# A helical minibinder against a Streptomyces response regulator

An exposed leucine projects from a short helix of the target, a DNA-binding response regulator from Streptomyces. Around it lie prolines, alanines and a glutamine, while a nearby strand leads to an arginine at the edge of the site. This section compares a ranked series of variants of a 94-residue minibinder modelled against that surface. Every structure and outcome described is a computed prediction, and none rests on a binding measurement.

Target sequence: MPVEHRQARALRVLLDPPNPALALQLGLVPDIEVVRDLTARPAVALVEEVAAVTALLEEDPECRILVLTGSAHPGLAAAALDAGAAGLILRDGPIEDLADAIRRASMGETVVDPALG

Starting binder sequence: NEDANVTPEDKARQHRNFLAAKKEAKRLMREIFDEATKGKGTDKRKKALIDFVDNLMDENYDFVRRHKKLSLDELVDRMVKALLNIPEVQALLQ

Computed backbone of the complex, before any changes:
Amino acid sequence: MPVEHRQARALRVLLDPPNPALALQLGLVPDIEVVRDLTARPAVALVEEVAAVTALLEEDPECRILVLTGSAHPGLAAAALDAGAAGLILRDGPIEDLADAIRRASMGETVVDPALG
Amino acid sequence: NEDANVTPEDKARQHRNFLAAKKEAKRLMREIFDEATKGKGTDKRKKALIDFVDNLMDENYDFVRRHKKLSLDELVDRMVKALLNIPEVQALLQ
Repeated sequence: MPVEHRQARALRVLLDPPNPALALQLGLVPDIEVVRDLTARPAVALVEEVAAVTALLEEDPECRILVLTGSAHPGLAAAALDAGAAGLILRDGPIEDLADAIRRASMGETVVDPALG
Repeated sequence: NEDANVTPEDKARQHRNFLAAKKEAKRLMREIFDEATKGKGTDKRKKALIDFVDNLMDENYDFVRRHKKLSLDELVDRMVKALLNIPEVQALLQ
């Protein structure tokens, strides 16, 4: 019987707001597919503001949401988790670290970059 | 720290591979534009799409060139798939 590479499905990731550079970068990660909107039922969404967490959960309560931030800010991680986010990650870190955070969030982990906690 | 181990010859090869990937991605995007817009596309919108792709790839030069584990064909296929999921691209294809 031939081996089917369809046994593992790519992790669908939404970027809100759209981010073409990040979409290109994540699109080159083999197990990640960036999707256009919530109709694709993304497993993980990446947002840049805590306010977006609540809005997305109203439309898709099962979506895991990571907040991207450029800097440590007191209370940001707590605010993100209180809003229902799965975590808080550095925006400008290595793409491999972001991909790992996406995978862990999709598996139900809470992910907060140690530099941000 | 991947650049610390790159020889001048490797940089030249990565540059040529980047240019080949960009050229092929733009060629495929022109074909996709022609198919998607048959009879309704304009030269202005086609140019806007290709300029968008060109600029996006240039802005990500270091990231794209470092994908030495991917064949040219696989790299291009992944880039085109990623581009087609970018809302700005989809708007230009309508």

In the starting model, the exposed leucine, target L28, is surrounded by binder residues F63, H67, L75 and R78. Binder F52, L56 and I86 gather around target P20, while binder N60 and M79 lie against target L24. The end of the binder's third helix and its fourth helix reach target V34, R36 and P18. Each round applies one mutation to the best design so far and compares the variant with that design.

## The face of the target helix

Round 1 tests L56W in the binder's second helix, where the leucine rests against target P20 and A21. The variant ranks far worse, and the starting design is retained. With tryptophan here, the binder cannot be placed on the target with confidence, so there are no reliable new contacts to interpret. A plausible explanation is steric: proline and alanine offer a shallow, unyielding surface, and a large indole ring may hold the two helices apart.

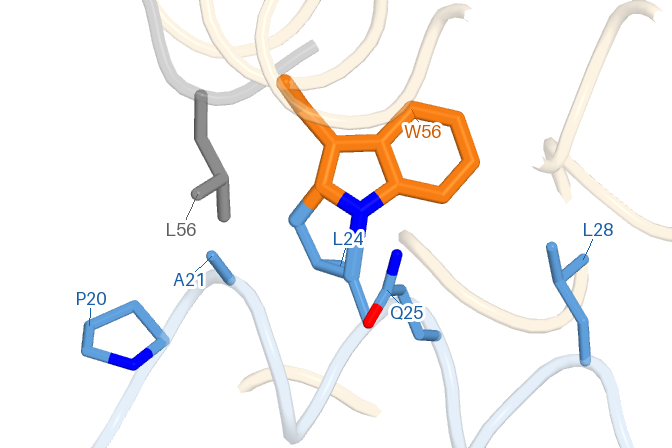
Binder mutation L56W, with the old side chain in gray, the new one in orange, and target P20, A21, L24, Q25 and L28 in blue. Throughout, dashed lines are the polar contacts of just the one model drawn; the text follows the consensus of the predictions, so the two can differ.

Round 2 introduces H67Q in the loop after the second helix, where the histidine contacts target L28. This design ranks better, and Q67 is carried forward. The glutamine also lies against L28, while binder N85 loses its packing and hydrogen bond with target V34. These contacts do not explain the gain, although a side chain without a ring may fit more easily beside the leucine.

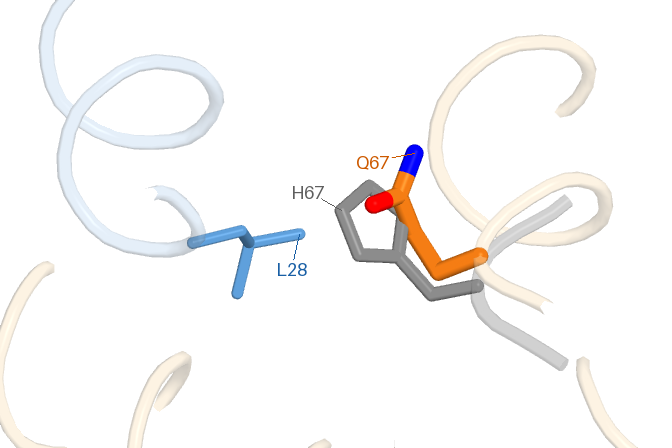
The H67Q mutation beside target L28.

In round 3, F63S replaces a second-helix phenylalanine that spans target Q25, L28 and I95. The result ranks far worse, so F63 stays. Serine only grazes Q25 and L28 and does not reach I95. Binder Q67 also loses contact with L28, and binder I86 with target A23. Removing the ring probably leaves a gap that loosens the surrounding interface. A new salt bridge from binder K81 to target E33 and the return of the N85 hydrogen bond do not compensate.

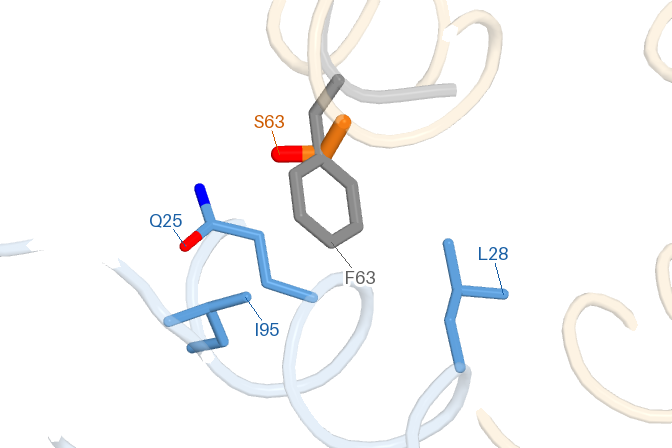
The F63S mutation with target Q25, L28 and I95.

## The third helix and the target strand

Round 4 makes the mutation L83F at a third-helix position with no consistent target contact. The variant ranks better and becomes the best design so far. The phenylalanine merely brushes target L24, but binder K81 gains the salt bridge to target E33, and binder N85 recovers its packing and backbone hydrogen bond at target V34. The benefit may therefore be indirect, with the larger side chain adjusting how the third helix sits against the strand.

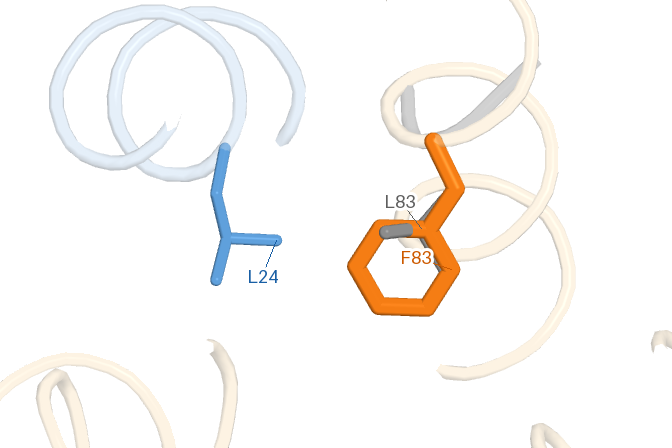
The L83F mutation near target L24.

The neighbouring binder alanine, in light contact with target A23, L24 and G27, is changed by A82F in round 5. This variant ranks far worse and is set aside. The prediction no longer yields a dependable arrangement of the complex. The two helices probably approach so closely here that a methyl group fits and a phenyl ring does not. Light contact need not mean that there is space to fill.

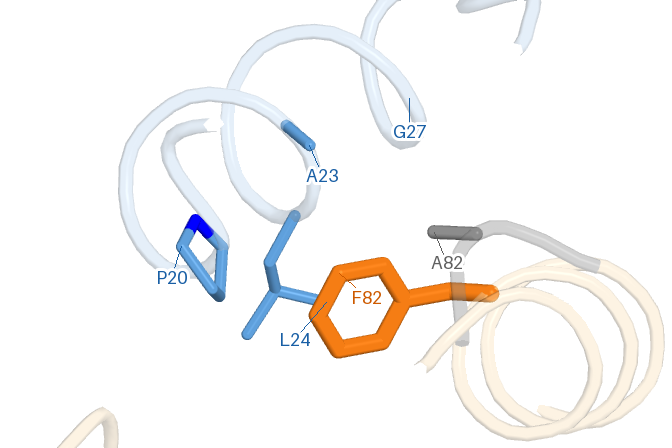
The A82F mutation with target P20, A23, L24 and G27.

Round 6 tests N85V at the end of the third helix. The asparagine lies against target V34 and R36 and hydrogen-bonds to the V34 backbone. Valine ranks better, joining Q67 and F83 in the best design so far. Its side chain cannot form that hydrogen bond, but it contacts target V35 as well as V34 and R36. Elsewhere, binder L70 comes to rest on target L28, and binder K81 loses its packing and salt bridge with target E33. Nonpolar packing against the target's valines seems to be worth more than the polar interactions given up.

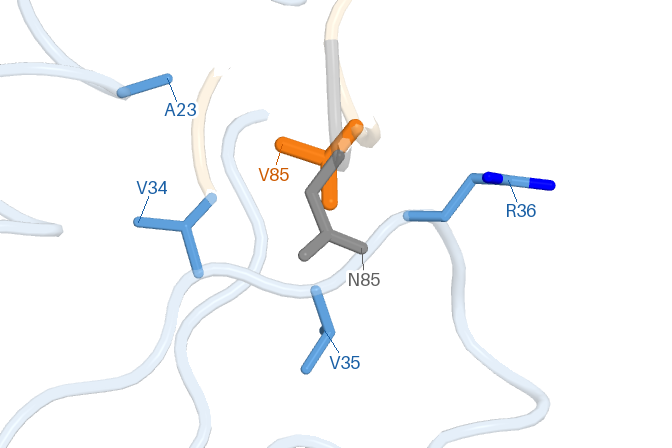
The N85V mutation with target A23, V34, V35 and R36.

## The surface around target Q25 and I95

Round 7 applies F63Y to the binder phenylalanine that covers target Q25, L28 and I95. The ranking is about the same, and phenylalanine is kept. Tyrosine preserves those contacts and adds a hydrogen bond to the Q25 backbone. That bond may do little more than repay the cost of taking the hydroxyl group out of water.

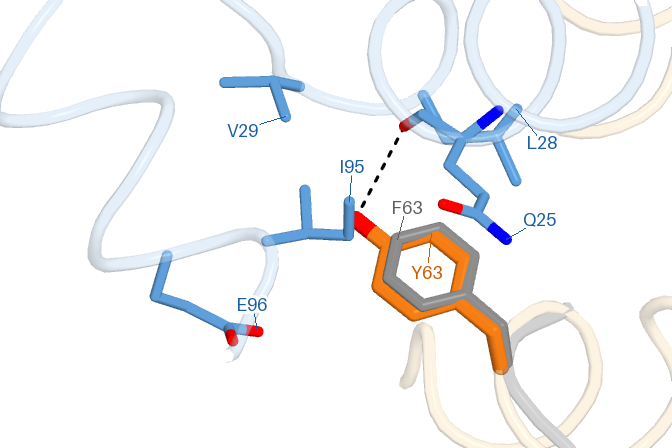
The F63Y mutation with target Q25, L28, V29, I95 and E96.

Round 8 exchanges the same phenylalanine, still set against target Q25, L28 and I95, through F63H. This variant ranks roughly level with the best design so far and is not adopted. Histidine holds Q25 and I95, but neither it nor binder L70 now rests on L28, while binder L56 and F83 settle against target L24. Taken with serine and tyrosine, this suggests that position 63 needs enough bulk to cover Q25 and I95, and that rings of differing polarity can supply it.

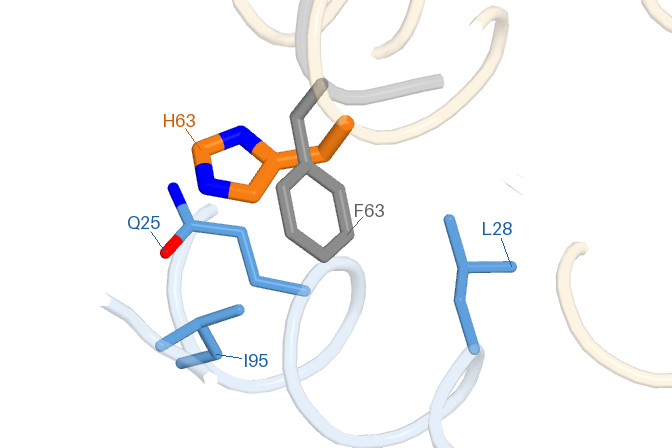
The F63H mutation with target Q25, L28 and I95.

## The rim and the outlying surface

In round 9, A4E alters a loop residue near the binder's amino terminus that has no persistent contact with the target. The rank hardly moves, and alanine remains. Glutamate finds no steady partner either, so its charge presumably faces solvent.

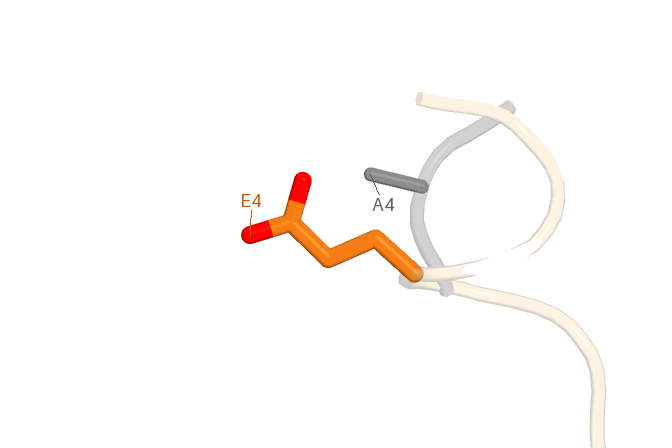
The A4E mutation, with no target residue near enough to be drawn.

Round 10 places Q90D in the fourth helix, where the glutamine lies against target R36. The two designs rank about equally, so Q90 is retained. Aspartate forms a salt bridge with the arginine. At the rim of an interface, water competes for both charges, which may be why this complementary pair brings no clear advantage.

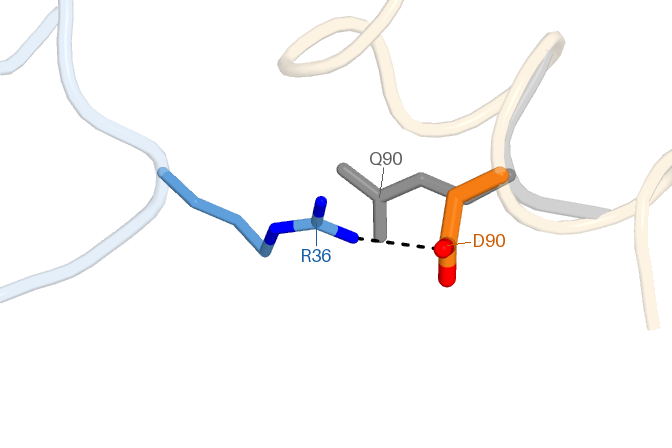
The Q90D mutation beside target R36.

Round 11 introduces Q67V at the binder loop glutamine that touches target L28. The ranking is essentially unchanged, and glutamine stays. Valine makes the same contact, which suggests that the amide is dispensable. The earlier gain at this position may owe more to removing histidine than to any particular property of glutamine.

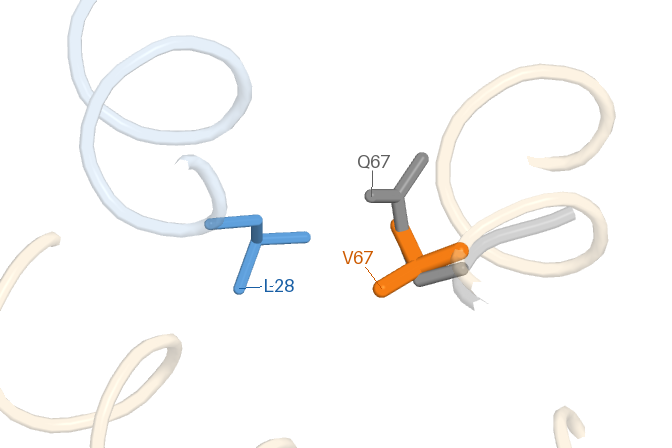
The Q67V mutation beside target L28.

P8E, in round 12, replaces a proline in the binder's first helix that makes no regular contact with the target. It ranks neither clearly better nor clearly worse and is not carried forward. The glutamate also stays clear of the target, and the position is probably too remote for this exchange to influence the interface.

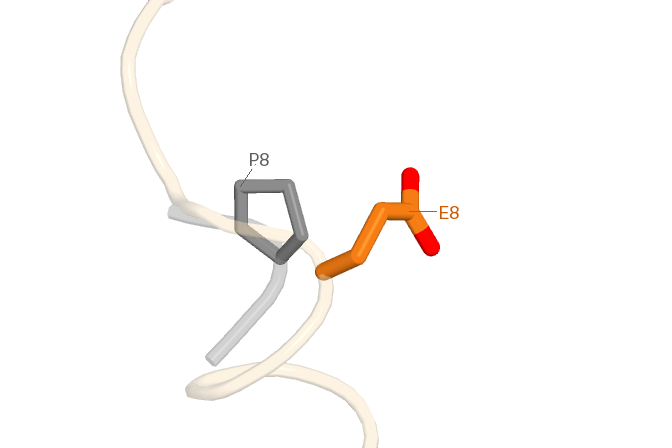
The P8E mutation, with no target residue within drawing range.

Round 13 tests Q90W on the binder glutamine that adjoins target R36. The variant ranks about the same, leaving glutamine in place. Tryptophan lies against R36 too, without gaining other partners. Aromatic rings can pair favorably with arginine, but the similar ranks of glutamine, aspartate and tryptophan point to a roomy position with little chemical preference.

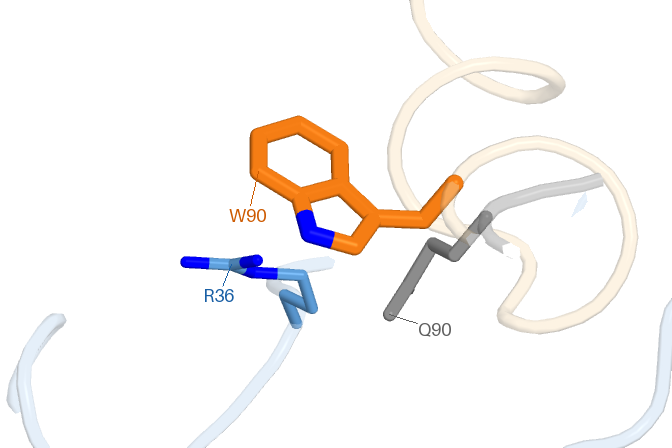
The Q90W mutation beside target R36.

## The surface around target P18 and P20

Round 14 makes the mutation I86M in the link between the binder's third and fourth helices, where isoleucine contacts target P20. No appreciable change in rank follows, and isoleucine is kept. Methionine maintains the P20 contact, and binder L56 gains one with target L24. Either hydrophobic side chain appears able to cover this side of the proline.

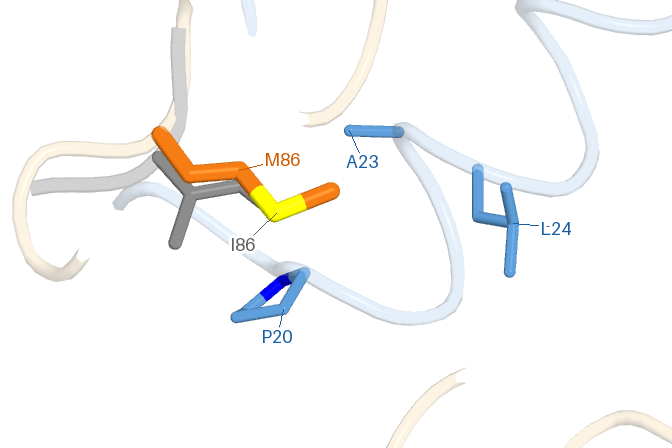
The I86M mutation with target P20, A23 and L24.

In round 15, E88V replaces a fourth-helix glutamate that only skims target P20. The variant ranks much like the best design so far, which keeps E88. Valine has no sustained target contact, so the added nonpolar surface probably contributes nothing to the interface.

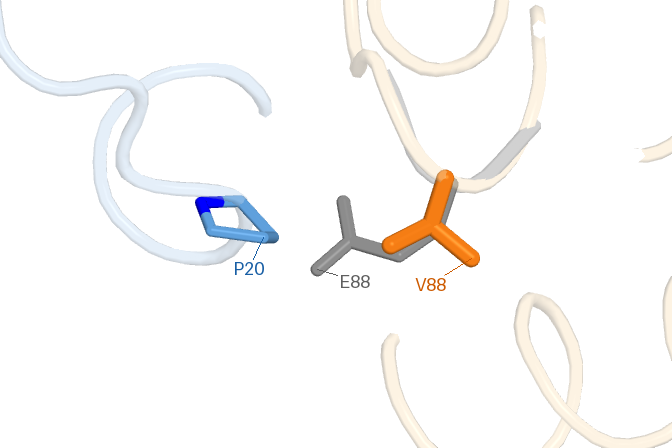
The E88V mutation near target P20.

Round 16 introduces P87I at the start of the fourth helix, where the binder's proline sits against target P18. This design ranks far worse, and proline is retained. Isoleucine loses P18 and makes only a glancing contact with target R36. Binder Q90 also comes away from R36, although binder F83 gains packing against target L24. Proline restricts the backbone and suits the first turn of a helix, so it may both fit P18 and orient the fourth helix toward the target.

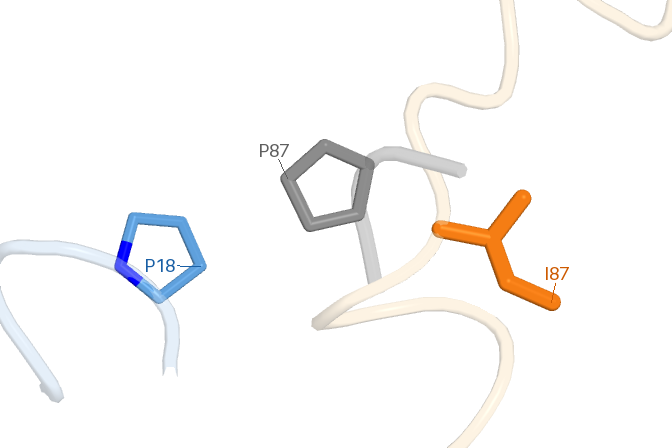
The P87I mutation beside target P18.

## The interface as a whole

The best design overall carries H67Q/L83F/N85V. It ranks far better than the starting design, and its interface is predicted with confidence.

Final binder sequence: NEDANVTPEDKARQHRNFLAAKKEAKRLMREIFDEATKGKGTDKRKKALIDFVDNLMDENYDFVRRQKKLSLDELVDRMVKAFLVIPEVQALLQ

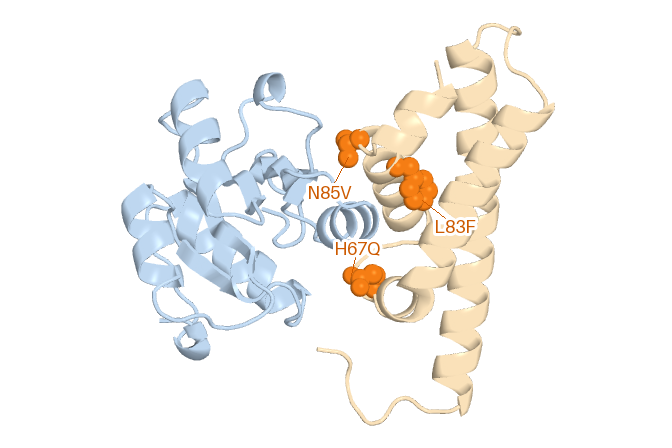
The final complex, with the target in pale blue, the binder in pale orange, and the side chains changed by H67Q/L83F/N85V as orange spheres.

The predictions favor a binder that covers the target helix with closely fitted, largely nonpolar side chains. Binder F52, L56 and I86 enclose target P20. Binder N60 and M79 cover target L24, with N60 also hydrogen-bonding to target Q25. Binder F63, Q67, L70, L75 and R78 surround target L28, and R78 hydrogen-bonds to the backbone of target G27, V29 and P30. The roles of F52, N60, L70, L75, R78 and M79 rest on modelled contacts alone, since these residues are never varied.

Among the binder positions tested, the predictions favor a ring at 63, whether phenylalanine, tyrosine or histidine, and glutamine or valine at 67. They also favor phenylalanine at 83, valine at 85 against the target's valines, and proline at 87. Isoleucine and methionine serve about equally at 86, while the mutations at 4, 8, 88 and 90 make little difference, even when one adds a salt bridge. The changes to avoid, because they are expected to weaken binding, are bulky aromatics in place of L56 or A82, a side chain as small as serine at 63, and loss of the proline that meets target P18.